# Editing a nanobody against holo-[acyl-carrier-protein] synthase

The target is holo-[acyl-carrier-protein] synthase from Bacillales.

Target sequence: MIEGTGIDVIEIERVEKAGKRLAERVLTDMERQEFERLEGRRRWEYLAGRYCVKEAYAKANGTGIGTNVSFQDITTVRSENGRPYLTVRREARRLHVSISHTHDLACAQVIIES

Starting nanobody, numbered sequentially along the chain: EVQLQASGGGLVQAGGSLRLSCAASGSFLSAFESAWYRQSPGKERELVAKSRNGAISYADSVKGRFTISNDAAKNTVDLQMNSLKPEDTAVYYCNAQVIVLEKGELILKDVWGQGTQVTVSS

Predicted complex (target, then binder):
Amino acid sequence: MIEGTGIDVIEIERVEKAGKRLAERVLTDMERQEFERLEGRRRWEYLAGRYCVKEAYAKANGTGIGTNVSFQDITTVRSENGRPYLTVRREARRLHVSISHTHDLACAQVIIES
Amino acid sequence: EVQLQASGGGLVQAGGSLRLSCAASGSFLSAFESAWYRQSPGKERELVAKSRNGAISYADSVKGRFTISNDAAKNTVDLQMNSLKPEDTAVYYCNAQVIVLEKGELILKDVWGQGTQVTVSS
Repeated sequence: MIEGTGIDVIEIERVEKAGKRLAERVLTDMERQEFERLEGRRRWEYLAGRYCVKEAYAKANGTGIGTNVSFQDITTVRSENGRPYLTVRREARRLHVSISHTHDLACAQVIIES
Repeated sequence: EVQLQASGGGLVQAGGSLRLSCAASGSFLSAFESAWYRQSPGKERELVAKSRNGAISYADSVKGRFTISNDAAKNTVDLQMNSLKPEDTAVYYCNAQVIVLEKGELILKDVWGQGTQVTVSS
């Protein structure tokens, strides 16, 4: 049963202008290891995508970031075949995530299923 | 590479107890999920207990009798089995989904241990 859905969209340029301060606030220690290996445009696309995922989860869950869940509780990983998976501290429900970019925008969708 | 080793099986009388242990070796950043499965002859493998990001669940047939726990000092996931019944006779397998860093990417790997036999006599 679908218990919630959320979507978020952000301009990659805004993420780049916010820079490493945003990365420090948004990314988990594990995600930072991926971020630090990226350069140029791919670095900011990565951060924008991860930011969108976390905001989309909060919307799907019906809460804001910082009330019941923090940025540090949410980590995006990949399966061996490259599909994104979302892990959230103390979250046992099945989560589905999709991430996309254009030249200018990043977006993500999260579906929470029981 | 990450490897799991299950141990602690054996022969026990009905009503008895056993403690299974699943030891992880190799390099990984974090365990996302740890689980115990079992398989009786002629049946499909079934989930017994799961710990997923701190959320614990059990199969109905073992609730109140089995307890899954982590031992961080030993890097193990244990299954305490109390009030054992002949129906609990099976090969028990541990499973973990772990996060590793490969080629600069966070990868979720699904890892299985070899089985350990539990036999409960009446």

Nothing here has been measured: all structures and effects on binding are computed predictions.

## CDR3 and CDR1 along the target's helix

Step 1. In the binder's CDR3, Leu106 lies against the target's Met30, Glu31, Glu34 and Val77, and Leu108 against its Tyr85. Both form backbone hydrogen bonds with target Arg78. Is predicted binding lost with L106W and L108F?

Result: Yes, it declines sharply, and the starting design remains the parent, the best design so far. The variant cannot be placed reliably on the target. The aromatic rings may be too bulky to let the backbones pair, though neither edit can be blamed individually.

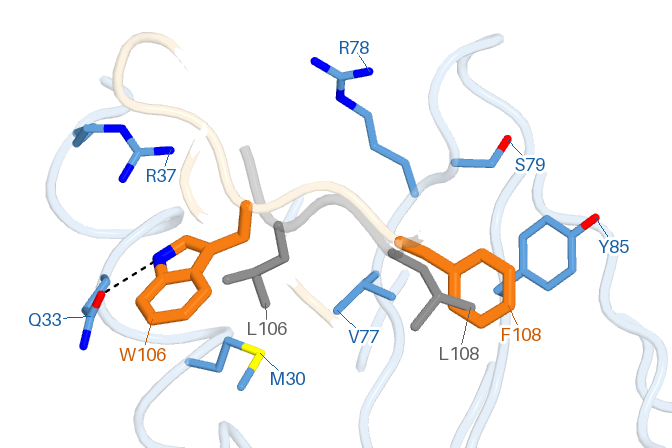
L106W and L108F, with old side chains gray, new ones orange, and target Met30, Gln33, Arg37, Val77, Arg78, Ser79 and Tyr85 blue. These views use one predicted model apiece and draw its polar contacts as dashes; only those that persist from model to model count as bonds in the text.

Step 2. Ser30 in CDR1 rests on the target's Met30. What does S30E do to binding?

Result: It enhances predicted binding and becomes part of the parent. Glu30 touches the same methionine, so the contacts alone do not explain the gain. A longer side chain may cover it better, or the negative charge may suit this arginine-rich site.

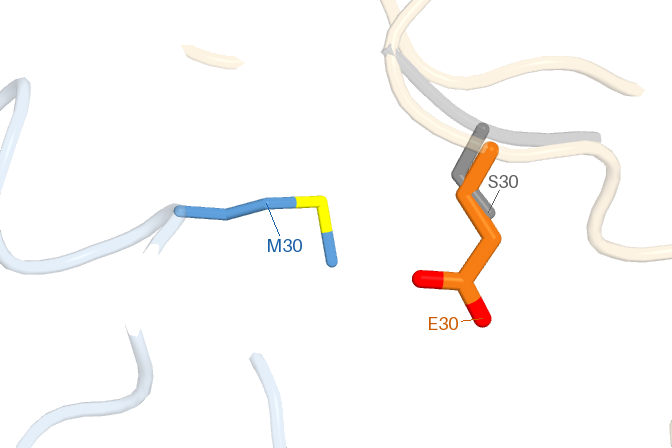
S30E beside target Met30.

Step 3. Gly104 in CDR3 only grazes the target's Glu34 and Arg37. Is the nanobody expected to bind better with G104A?

Result: No, worse, and glycine stays. Alanine makes contact with Arg37, but the loop may need a backbone shape that glycine adopts more easily.

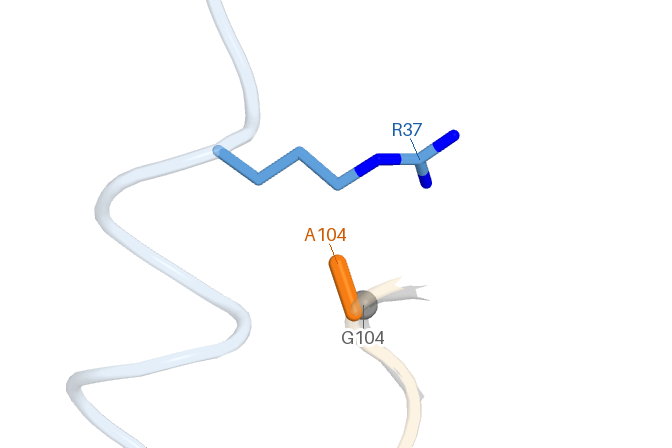
G104A beside target Arg37.

Step 4. In CDR3, Ile99 and Leu106 both touch the target's Met30 and Val77, and Leu106 also meets Glu31 and Glu34. Would dropping the pair I99T and L106N mean missing a better binder?

Result: No, predicted binding declines. Both new residues reach Met30, but neither touches Val77, which binder Leu108 now contacts. Asn106 adds hydrogen bonds to Glu34 and the Met30 backbone. Elsewhere, binder Gln97 and Gly104 bond to target Tyr85 and Arg37, while binder Leu101 leaves target Gln33. The extra hydrogen bonds apparently cannot replace the lost hydrophobic packing.

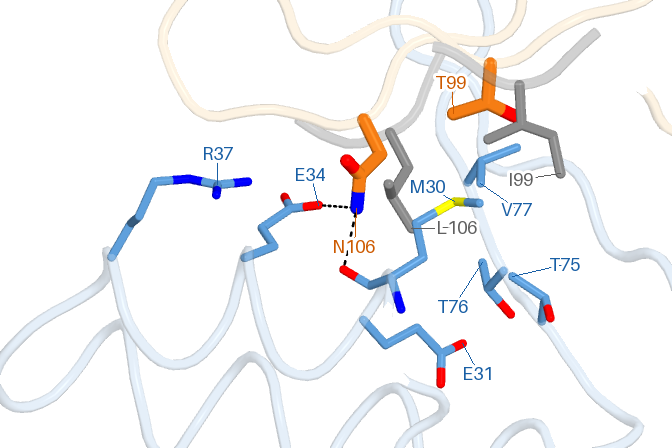
I99T and L106N with target Met30, Glu31, Glu34, Arg37, Thr75, Thr76 and Val77.

## CDR2, CDR1 and the tip of CDR3

Step 5. Asn53 in CDR2 hydrogen-bonds to the backbone of the target's Val88. Is binding lost with N53K?

Result: Yes, modelled binding falls steeply. Lys53 lies along target Arg89 and pairs its backbone with that of Arg90, but the Val88 bond is gone. A short amide probably fits this stretch of backbone better than a long, positive side chain placed among arginines.

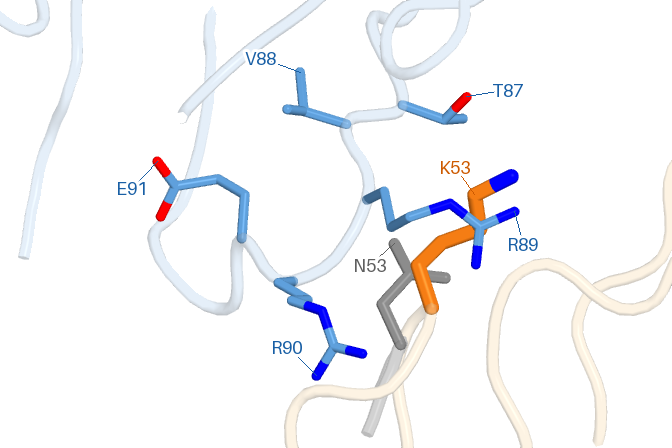
N53K with target Thr87, Val88, Arg89, Arg90 and Glu91.

Step 6. Glu105 in CDR3 makes only glancing contact with the target's Glu34 and Arg78. How does E105Y affect binding?

Result: It leaves predicted binding about the same, so the parent stands. Tyr105 and neighbouring Ile107 both settle against Arg78. The position may be too exposed for this added contact to matter.

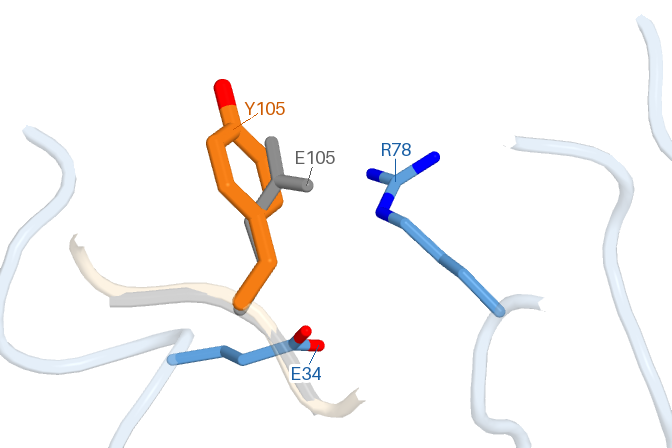
E105Y with target Glu34 and Arg78.

Step 7. The binder's Glu30 in CDR1 and Leu106 in CDR3 share the target's Met30, with the leucine also reaching across to Val77. Does the nanobody bind better with E30W and L106I?

Result: No, it is predicted to bind far worse, and no dependable bound arrangement emerges. Tryptophan may crowd Met30, or isoleucine, which branches closer to the backbone than leucine, may fit poorly. This step cannot separate the two.

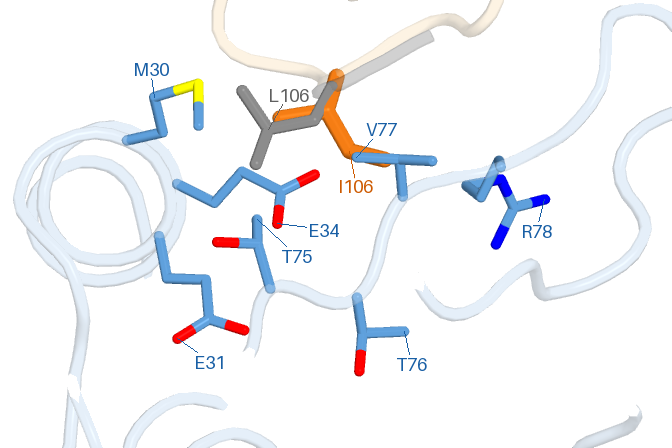
L106I, laid onto the earlier design's pose, with target Met30, Glu31, Glu34, Thr75, Thr76, Val77 and Arg78.

Step 8. Gly104 in CDR3 sits just within reach of the target's Glu34 and Arg37. Would skipping G104L mean overlooking a better binder?

Result: No, computed binding is much weaker. Leu104 leans on Arg37, while binder Leu101 loses its contact with target Gln33. As with alanine, a side chain here seems to disturb the loop, and leucine costs more.

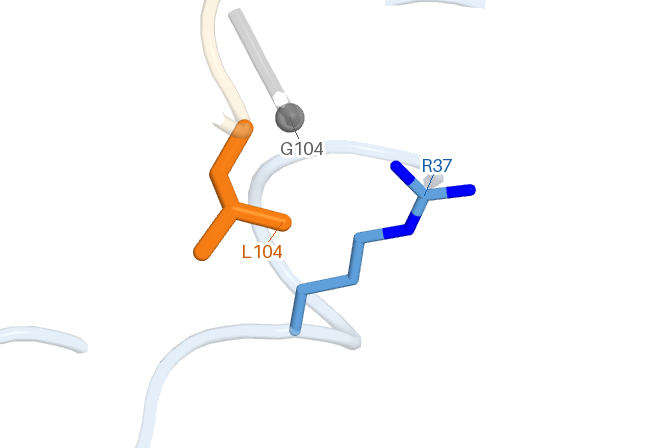
G104L beside target Arg37.

Step 9. Phe32 in CDR1 rests on the target's Thr87, and Arg52 in CDR2 hydrogen-bonds to the backbone of its Arg93. Is binding lost with F32T and R52K?

Result: No, there is a large predicted gain, and both edits pass into the parent. Thr32 still touches Thr87, Lys52 trades the Arg93 bond for contact with target Ala92, and binder Asn53 gains a hydrogen bond to Thr87. Smaller side chains may let the two loops seat more comfortably, but the credit belongs to the pair.

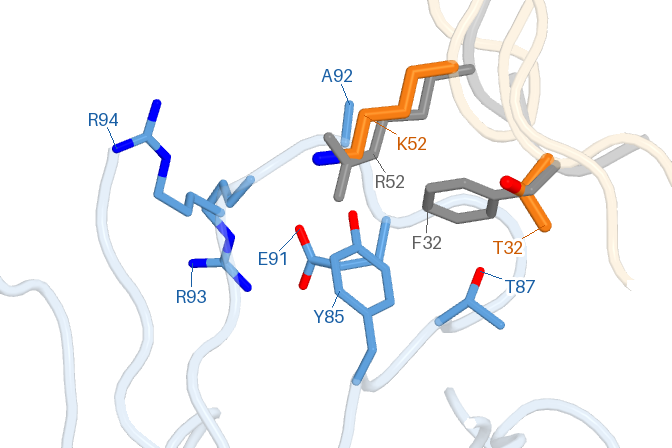
F32T and R52K with target Tyr85, Thr87, Glu91, Ala92, Arg93 and Arg94.

Step 10. Glu105 in CDR3 still only brushes the target's Glu34 and Arg78. What does E105W do to binding?

Result: Predicted binding is essentially unchanged, and the edit is not kept. Trp105 lies against both residues, and binder Asn53 picks up contact with target Val88. As with tyrosine, more contact at this position brings no clear benefit.

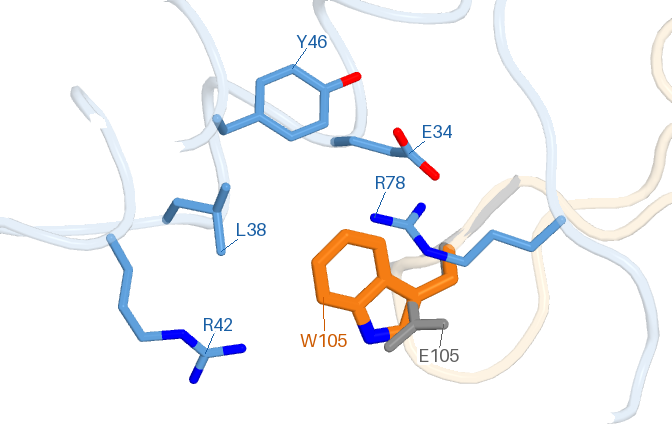
E105W with target Glu34, Leu38, Arg42, Tyr46 and Arg78.

Step 11. In CDR3, Gly104 skims the target's Glu34 and Arg37, while Leu108 touches its Tyr85 and pairs with the Arg78 backbone. Is binding expected to improve with G104H and L108P?

Result: No, it is far worse, and the variant has no trustworthy placement on the target. Proline lacks a backbone NH and restricts the chain's shape, so it could break the pairing with Arg78. Losing Gly104 may also contribute.

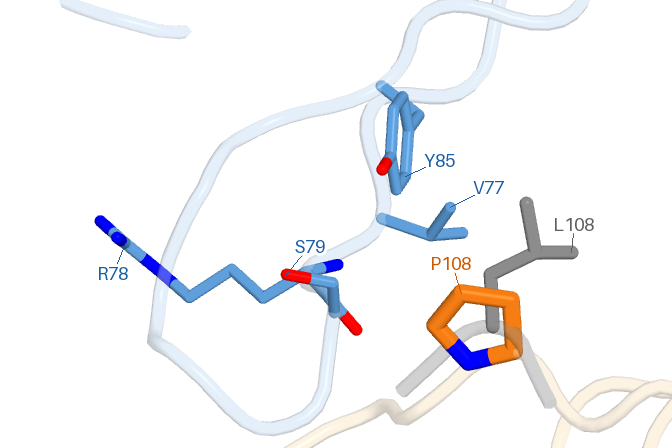
L108P with target Val77, Arg78, Ser79 and Tyr85.

Step 12. The binder's Glu33 in CDR1 has no lasting target contact, and its Gly104 hardly meets the target's Glu34 and Arg37. Would leaving out E33Y with G104H mean missing a better binder?

Result: No, predicted binding weakens. Tyr33 finds no steady partner either. His104 contacts and hydrogen-bonds to Arg37, while binder Asn53 loses its bond to target Thr87. The decline fits a preference for glycine at 104, although E33Y may share the responsibility.

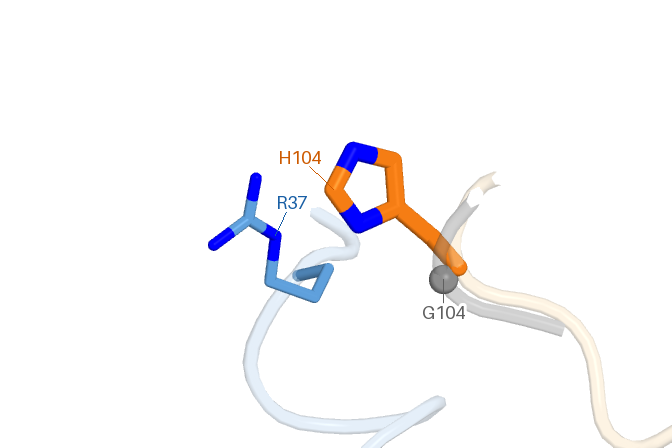
G104H beside target Arg37.

## The target's strands and adjoining loops

Step 13. Asn53 in CDR2 hydrogen-bonds to the target's Thr87 and the backbones of Val88 and Glu91. Leu106 in CDR3 sits between the target's helix and Val77. Is binding lost with N53Y and L106V?

Result: Yes, a large loss is predicted. Tyr53 keeps only the Thr87 bond, and binder Thr32 loses contact with that residue. Val106 still touches target Met30 and Val77 but gives up Glu31, Glu34 and Arg78. New bonds from binder Gln97 and Gly104 to target Tyr85 and Arg37 do not compensate, probably because two anchors weaken at once.

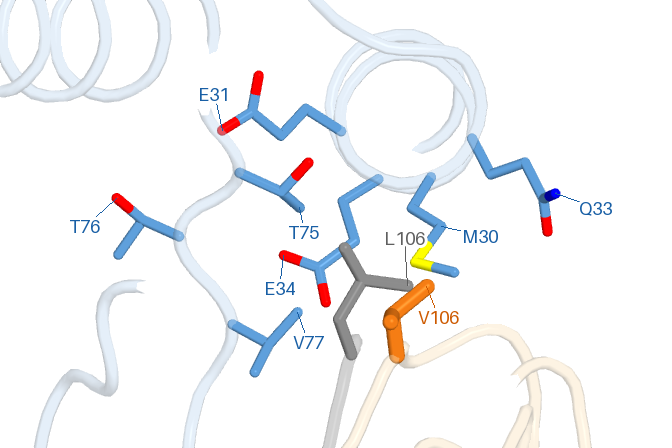
L106V with target Met30, Glu31, Gln33, Glu34, Thr75, Thr76 and Val77.

Step 14. Ala55 in CDR2 scarcely reaches the target's Ala92. What effect does A55V have on binding?

Result: It strengthens predicted binding and is carried forward. Val55 rests against target Arg90 and Ala92, and binder Lys52 gains a hydrogen bond to the Ala92 backbone. Binder Asn53 loses its Thr87 bond but now lies against target Val88 and Arg89. Valine's two extra carbons plausibly fill a gap and settle CDR2 onto this loop.

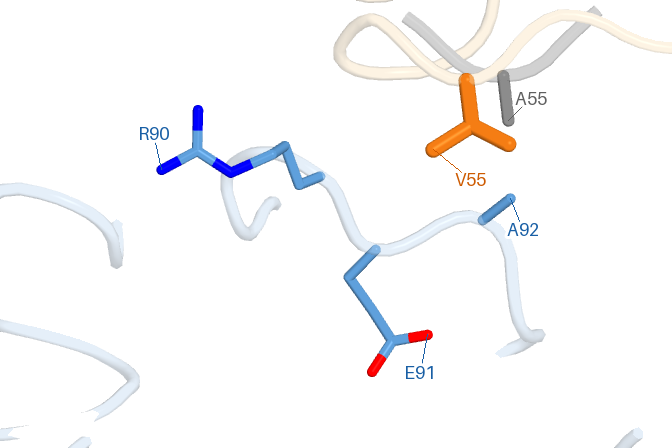
A55V with target Arg90, Glu91 and Ala92.

Step 15. Lys109 in CDR3 lies against the target's Glu80 and forms a salt bridge with it. Is the nanobody predicted to bind better with K109F?

Result: No, about the same, and lysine stays. Phe109 keeps the contact without the charge pairing. The salt bridge may be worth little, as is common for those exposed to water.

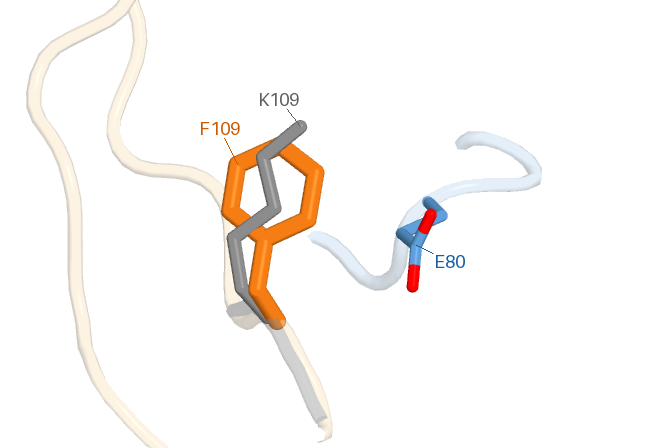
K109F beside target Glu80.

Step 16. The parent's Lys109 retains its salt bridge to target Glu80. Would passing over K109H mean missing a better binder?

Result: No, computed binding is about level, so the parent is unchanged. His109 touches and hydrogen-bonds to Glu80, while binder Leu108 loses a contact with target Val77. Position 109 seems to tolerate quite different side chains.

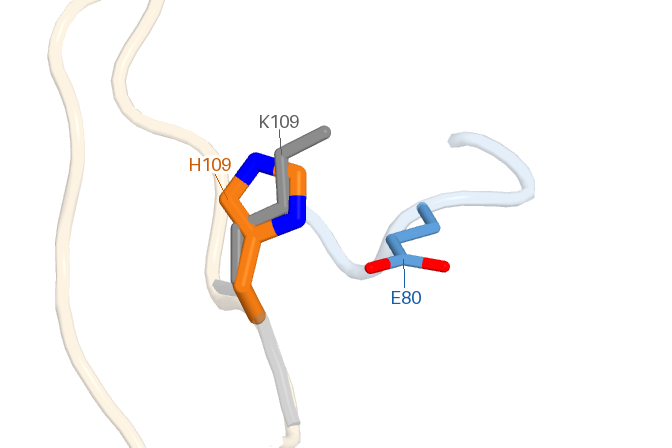
K109H beside target Glu80.

Step 17. Leu106 in CDR3 nestles among the target's Met30, Glu31, Glu34 and Val77, its backbone bonded to Glu34 and Arg78. Is binding lost with L106R?

Result: Yes, predicted binding drops greatly, and no convincing complex is modelled. Despite the nearby glutamates, arginine is probably too long and too costly to bury where leucine fits. This single edit shows that position 106 is sensitive on its own.

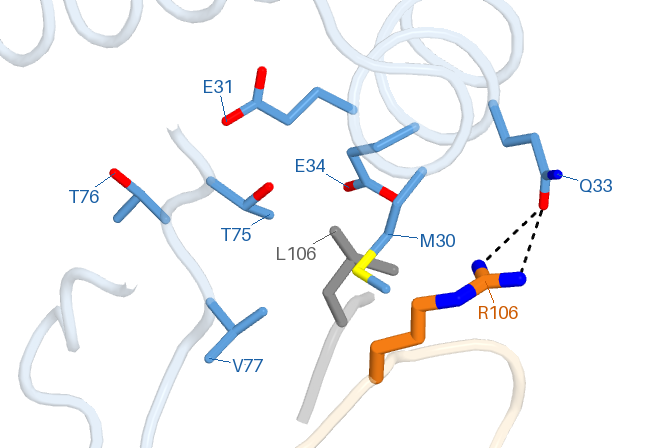
L106R with target Met30, Glu31, Gln33, Glu34, Thr75, Thr76 and Val77.

## The whole interface

The best design comes from step 14 and carries S30E, F32T, R52K and A55V. It is predicted to bind far better than the starting nanobody, and its interface is modelled with confidence.

Final sequence: EVQLQASGGGLVQAGGSLRLSCAASGSFLEATESAWYRQSPGKERELVAKSKNGVISYADSVKGRFTISNDAAKNTVDLQMNSLKPEDTAVYYCNAQVIVLEKGELILKDVWGQGTQVTVSS

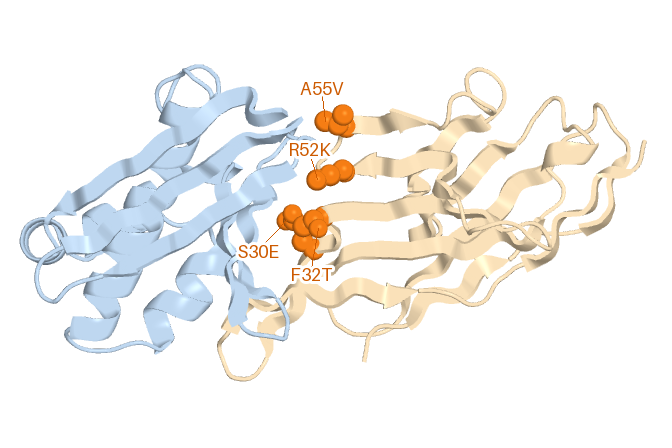
The final complex, with the target pale blue, the binder pale orange and the side chains that differ from the start as orange spheres.

In CDR3, the predictions favor aliphatic side chains at Ile99, Leu106 and Leu108, covering the target's Met30, Val77 and Tyr85, with both leucines pairing their backbones with its Arg78. Every variant that replaces Leu106 fares worse, although only arginine is tested alone, and the evidence for 99 and 108 comes entirely from paired edits. Position 104 is best left as glycine, even though side chains there can reach target Arg37.

In CDR2, they favor Asn53, whose short amide bonds to the target's backbone, and a compact hydrophobic Val55 against target Arg90 and Ala92. Lys52 is favored together with Thr32 in CDR1, and glutamate is preferred to serine at binder position 30, which joins Leu29 on the target's Met30.

The predictions argue against charge at 106 and lysine at 53. Less directly, they also disfavor aromatic, polar or beta-branched replacements for Leu106, tyrosine at 53, and proline or phenylalanine at 108. Binder positions 105 and 109 accept the aromatic residues tried, with no expected gain in binding.